# Mutations in a nanobody modelled against an AcrR family regulator

The target was an AcrR family transcriptional regulator from Acidobacteriota.

Target sequence: MQKNKTDKRSRLIQTAAKLAYRQGFRKTTLADIAEEAQVPLGNVYYYFKTKDELAAAIVEHHLKQLETSRQSWEEMDSPKERLYACVQMTAENARALARGGCSVGTLCTELRKEGGALAKLAAVLFTEHLAWIEAQFRAMGGNDDVRGLAIHLLSALQGIAVLSNSFEEPALVALETGRLKDWIRAM

Starting nanobody, numbered sequentially along the chain: QWQLVESGGGLVQAGGSLRLSCTASGFTVEDGRVGWYRQTAGNEREWVAFIFLGGLTFYADSVKGRFTISRDNAKNTVYLQMNSLKPEDTAVYYCAAKDYFRARQNDYWGQGTPVTVSS

Backbone model:
């Protein structure tokens, strides 16, 4: 049964993603991951030999999480309802956002500060999600600037996360996602 | 209907080069994430290189500096230039794509092209 190998790698990636979110990617070492996961350092080194490999695994984790969310929203027939569900996910996460910000957004900003290959990796965190949002606006019809609409929505969601975290104010999330839902509904 | 067709595999000596091609029909390579996986006998498929929406490229550490992925939008084709090949690069190489133009995401896979690197 291959579950043990997949479970171990998956658990280490989740641990790494959690530590990167909590203490920052730059500060997260393989030893930190081994300690948090309560495994020998050699087990961690087996899966991740470089910081780039660790970053790629964390990015892969976030991309899969976003893909899973989009797949669940695609069970709805309406692109408008799918966009509404996207905003609702942020609304439902208000306390976590106020406490720690957006896990994807904070990682993206940090990878940009690392420079080089890691800075290029940061763009990946949002590229496919933005394209998905754009495709929903395209399917709705009636507006030639679907790219601009998608950027507006994603920018607003990230701005909500930044401000709610900065002020530790979950009520900002509820207020501003409500405005975004009204905006989507009026379209 | 949409397809991905790989070509360019074969037998090559260590240190040599090959260029793999992945031509899409029914799907526009510029509108999605397109890349390469490889699989050796008895092992899970592993990713090799991707060209993401917007043109960013990403490589597995084992091939970085030796392999280059590129895209020709006019031919609707993605290439994998493989240089300084090693016996460890021996595998069946698969092209894979995820389409982001349509409101529902679609996954596409090629049938694979074998690459053998002899020592």

All structures and binding outcomes were computed predictions, and none was measured.

## Gln100 and Tyr104

With glutamine in place of Tyr100 and tyrosine in place of Arg104, both in CDR3, the nanobody was predicted to bind more weakly than the starting design. Tyr100 had hydrogen-bonded to target Glu128 and rested against Ala131, while Arg104 had formed a salt bridge with target Asp77. The variant could not be placed reliably, so contacts did not show which mutation was responsible. The starting sequence remained the working design.

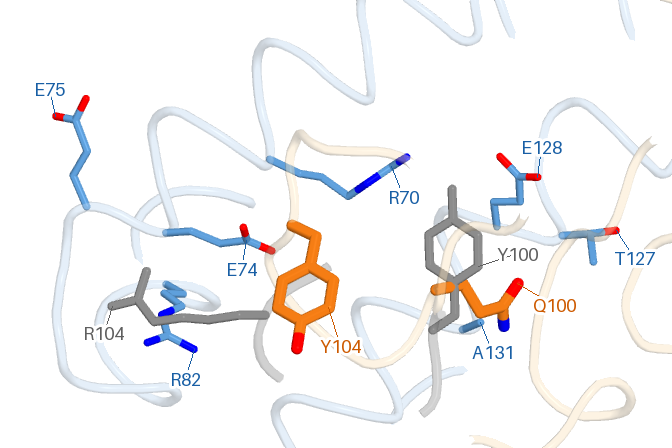
Gln100 and Tyr104 laid onto the earlier pose near target Glu74, Arg82, Glu128 and Ala131, with old side chains gray, new ones orange and target residues blue. These views use one predicted model apiece and draw its polar contacts as dashes; some don't hold up in repeat predictions, and the text doesn't count them.

## Phe100

With phenylalanine in place of Tyr100, predicted binding was far better. The ring still lay against target Glu128 and Ala131, although the hydrogen bond to Glu128 was gone. A partly buried hydroxyl can cost more in lost hydration than its hydrogen bond repays, which may have applied here. The mutation was carried forward.

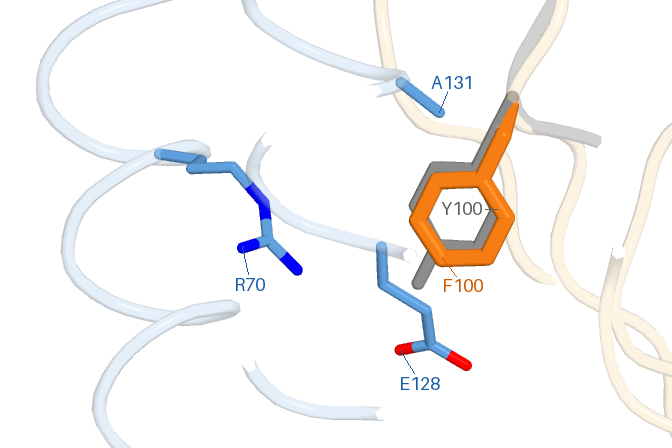
Phenylalanine in place of Tyr100, with target Arg70, Glu128 and Ala131.

## Arg98

Arginine in place of Lys98, in CDR3, had a strongly unfavorable effect on predicted binding. The lysine had lain against target Glu67 and formed a salt bridge with it. Arginine preserved the charge in a broader group, but no dependable model of the complex emerged to explain the loss. Lys98 was retained.

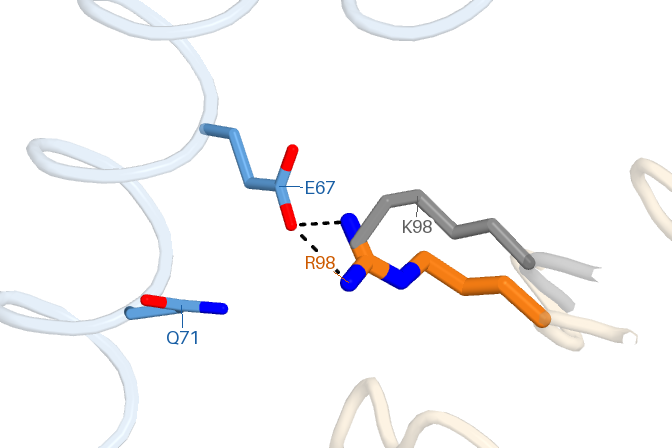
Arginine in place of Lys98, with target Glu67 and Gln71.

## Tyr52

Tyrosine in place of Phe52, in CDR2, brought a steep decline in computed affinity from the working design. Phe52 had sat on the hydrophobic target residues Leu121 and Val124. An added hydroxyl may have been poorly accommodated there, although the variant's placement was too uncertain to confirm this. The mutation was dropped.

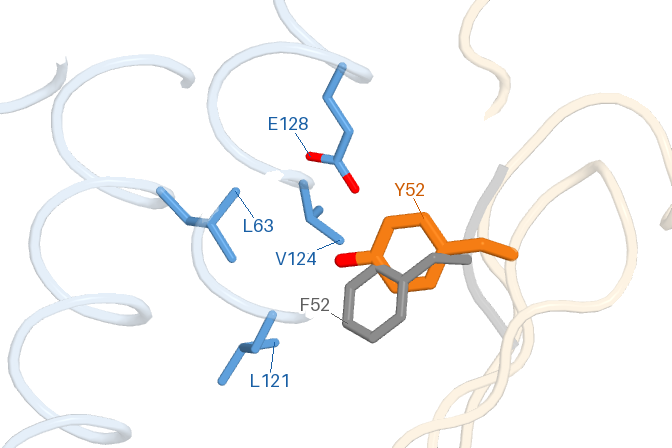
Tyrosine in place of Phe52, laid onto the earlier pose near target Leu63, Leu121, Val124 and Glu128.

## Tyr52 and Trp101

Carrying tyrosine in place of Phe52 and tryptophan in place of Phe101, the nanobody was predicted to bind far worse than the working design. Tyr52 touched target Val124 and Glu128 but no longer reached Leu121. In CDR3, Trp101 preserved the packing and backbone hydrogen bond with target Arg138. Given its effect alone, Tyr52 was the likelier cause, and neither mutation was kept.

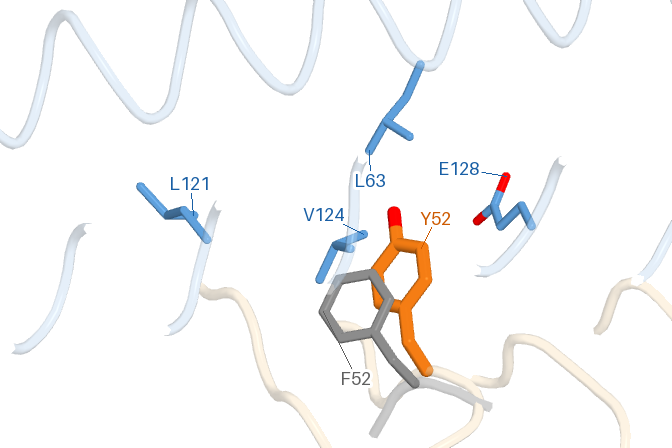
Tyrosine in place of Phe52, with target Leu63, Leu121, Val124 and Glu128.

## Val56

Against the working design, the variant with valine in place of Leu56 was predicted to bind more tightly. This CDR2 leucine had contacted target Lys120, whereas valine met both Lys120 and Val124. The shorter side chain, branched nearer the backbone, appeared to fit that surface more closely. Val56 joined Phe100 in the working design.

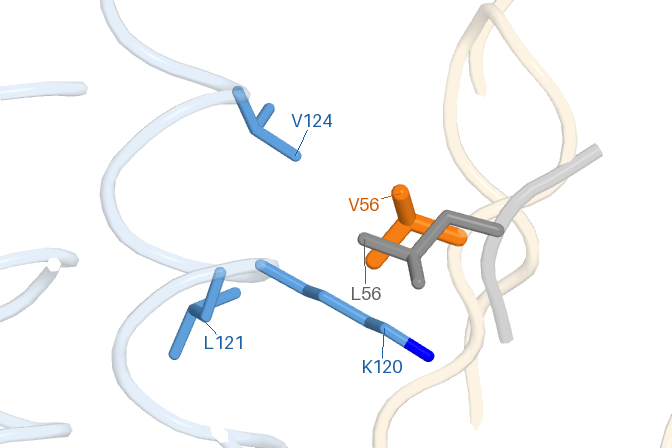
Valine in place of Leu56, with target Lys120, Leu121 and Val124.

## Trp52

With tryptophan in place of Phe52, modelled binding was much worse. The indole stayed on target Val124 and reached Leu63 and Glu128, but left Leu121, as tyrosine had. The contacts alone did not explain the loss, though both replacements suggested poor tolerance of a larger, more polar ring. Phe52 stayed.

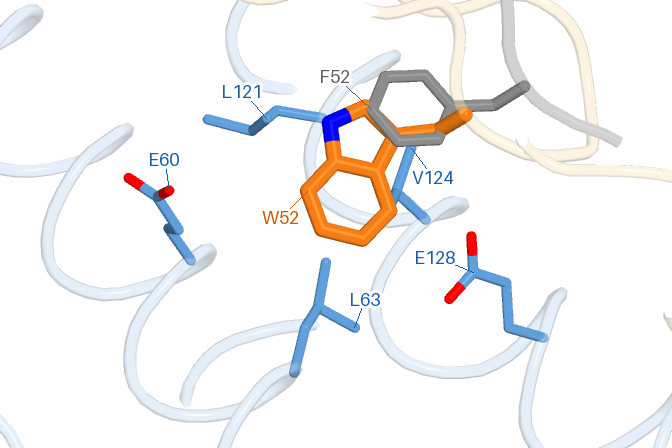
Tryptophan in place of Phe52, with target Leu63, Leu121, Val124 and Glu128.

## Lys53

Lysine in place of Leu53, in CDR2, was unfavorable for predicted binding. Leucine had rested on target Thr127, and lysine kept that contact while extending to Ala131. Its charge gained no salt bridge, so the added reach may not have offset the cost of partial burial. The working design was unchanged.

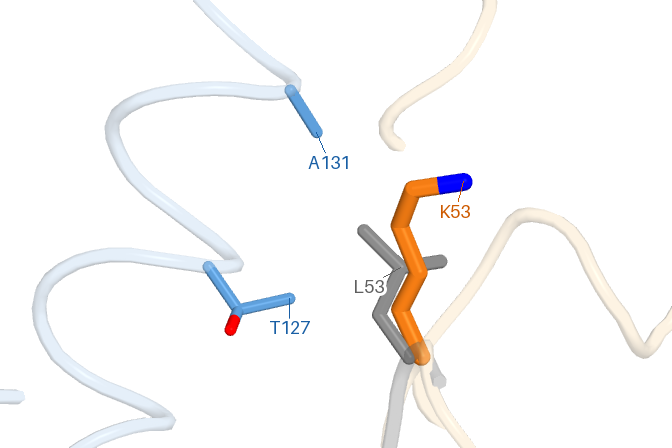
Lysine in place of Leu53, with target Thr127 and Ala131.

## Tyr58 and Asp104

Tyrosine in place of Phe58, together with aspartate in place of Arg104, lowered computed affinity sharply. In the working design, Phe58 of CDR2 lay against target Ala56 and Leu121, while Arg104 only grazed target Glu74 and Arg82. A hydroxyl on a nonpolar patch or a negative charge near Glu74 could each have hurt, but the variant gave no reliable pose and the effects were not separated. Both were discarded.

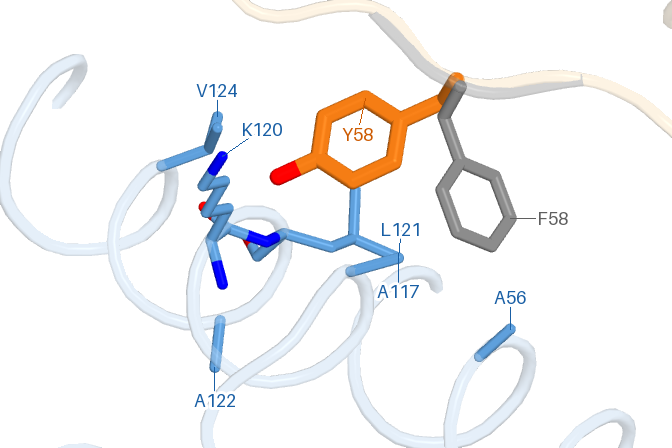
Tyrosine in place of Phe58, laid onto the earlier pose near target Ala56, Lys120 and Leu121.

## Ser53

Carrying serine in place of Leu53, the nanobody was expected to bind far worse than the working design. The small polar side chain scarcely reached target Thr127, against which leucine had fitted. New hydrogen bonds from CDR3 to target Arg82 and Glu67 apparently did not compensate for the lost packing. Leu53 was retained.

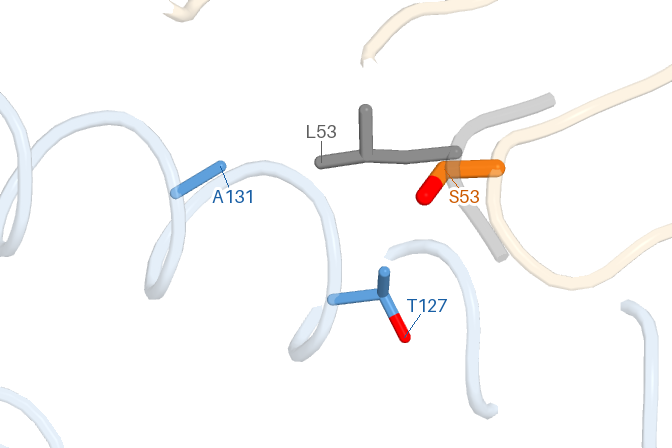
Serine in place of Leu53, with target Thr127 and Ala131.

## Thr53

The variant with threonine in place of Leu53 was predicted to bind much more weakly than the working design. Despite having a methyl group that serine lacks, threonine also made only marginal contact with target Thr127. Together with the milder loss for lysine, this suggested that the position needed enough hydrocarbon length to reach the target. The mutation was not kept.

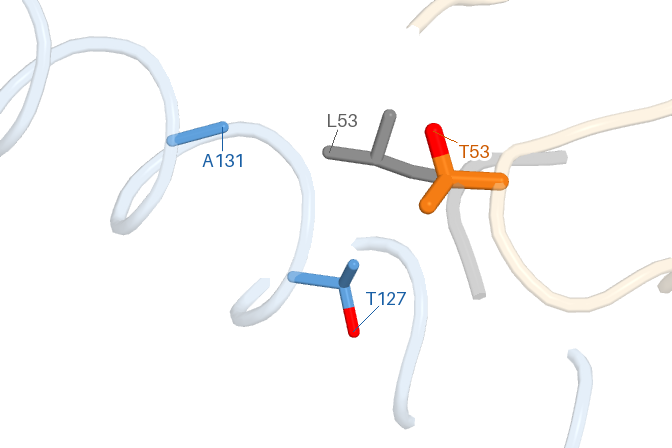
Threonine in place of Leu53, with target Thr127 and Ala131.

## Met58 and Arg101

With methionine in place of Phe58 and arginine in place of Phe101, predicted binding was better. Met58 held target Leu121 but lost Ala56, and Arg101 gave up the packing and backbone hydrogen bond with target Arg138, leaving two positive charges close together. These local changes did not explain the gain.

Elsewhere, framework Trp47 gained a hydrogen bond to target Glu60, and the nanobody's Phe52 exchanged target Leu121 for Leu63 and Glu128, so the interface may have settled differently. Neither mutation could be credited alone, and both entered the working design.

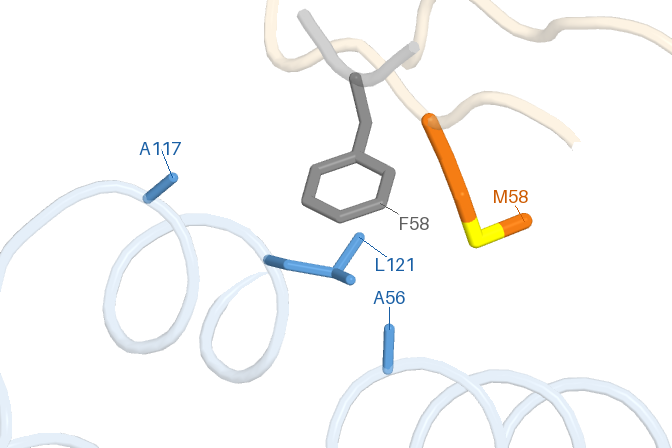
Methionine in place of Phe58, with target Ala56, Ala117 and Leu121.

## Tyr100 and Gly104

Tyrosine in place of Phe100, combined with glycine in place of Arg104, had an unfavorable effect on modelled binding. Tyr100 regained its hydrogen bond to target Glu128. In the working design, Arg104 had formed a salt bridge with target Asp77 and hydrogen bonds to the backbone of Glu74 and Met76, all of which glycine lost. Either mutation could have contributed, and neither was adopted.

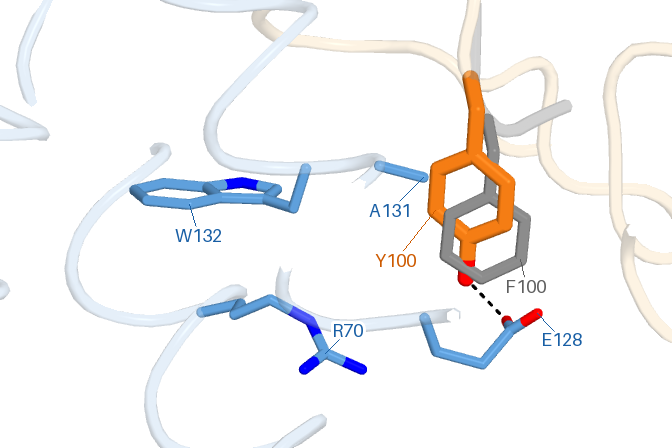
Tyrosine in place of Phe100, with target Arg70, Glu128, Ala131 and Trp132.

## Arg98 and Tyr100

With arginine in place of Lys98 and tyrosine in place of Phe100, computed affinity declined from the working design. Arg98 formed a salt bridge with target Glu67, which Lys98 by then only rested against, and Tyr100 hydrogen-bonded to target Glu128. However, Arg33 of CDR1 lost its own salt bridge to Glu128. Both introduced residues had fared worse in earlier single comparisons, and both were set aside.

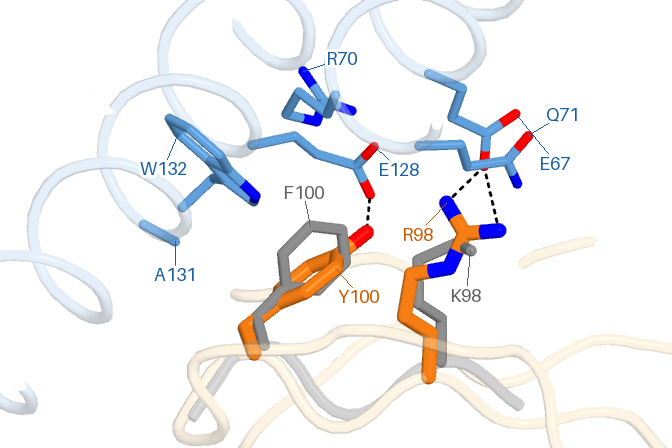
Arg98 and Tyr100 of the nanobody, with target Glu67, Gln71, Glu128 and Ala131.

## Leu100

Carrying leucine in place of Phe100, the nanobody was predicted to bind about as well as the working design. Leucine remained against target Glu128 but no longer contacted Ala131. This suggested that nonpolar character mattered more here than an aromatic ring. Phe100 was retained.

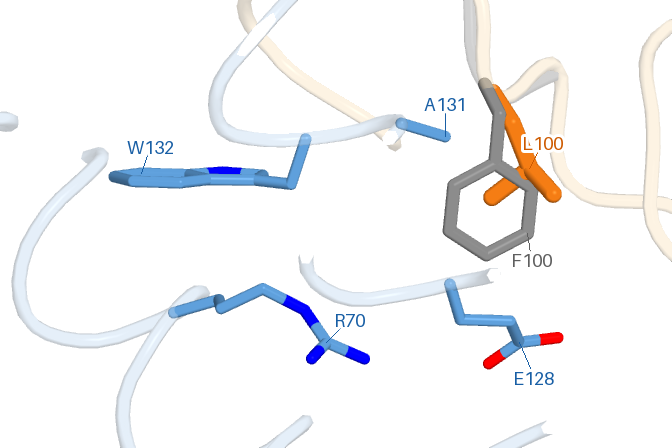
Leucine in place of Phe100, with target Arg70, Glu128, Ala131 and Trp132.

## Val56, Met58, Phe100 and Arg101 together

The best design overall carried valine in place of Leu56, methionine in place of Phe58, phenylalanine in place of Tyr100 and arginine in place of Phe101. It was predicted to bind far better than the starting nanobody, and its interface was modelled with confidence.

Final sequence: QWQLVESGGGLVQAGGSLRLSCTASGFTVEDGRVGWYRQTAGNEREWVAFIFLGGVTMYADSVKGRFTISRDNAKNTVYLQMNSLKPEDTAVYYCAAKDFRRARQNDYWGQGTPVTVSS

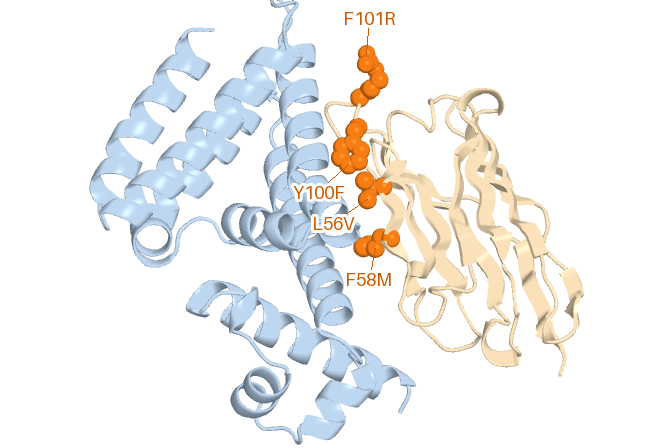
The whole final complex, with the target pale blue, the nanobody pale orange and side chains that differ from the start as orange spheres.

The predictions favored closely fitting nonpolar side chains along the target helix from Lys120 to Ala131. In CDR2, this meant phenylalanine at position 52 against target Leu63, Val124 and Glu128, leucine at 53 against target Thr127, and valine at 56 against target Lys120, Leu121 and Val124. In CDR3, position 100 suited phenylalanine or leucine, even beside the charged target Glu128. Methionine at 58, on target Leu121, and arginine at 101 were supported only as a pair.

Polar contacts surrounded this core in the final model. The nanobody's Arg33 paired with target Glu67 and Glu128, its Arg104 with target Asp77 and its Asp61 with target Arg9, while its Trp47 hydrogen-bonded to target Glu60, although none of these positions was varied alone. At position 98, lysine was preferred to arginine beside target Glu67.

The predictions disfavored tyrosine or tryptophan at nanobody position 52, lysine or short polar residues at 53, and tyrosine at 100. Every variant that replaced Arg104 also fared worse, though always alongside another mutation. On this target, the predictions favored preserving nonpolar fit in the core over adding bulk or hydrogen bonds to it.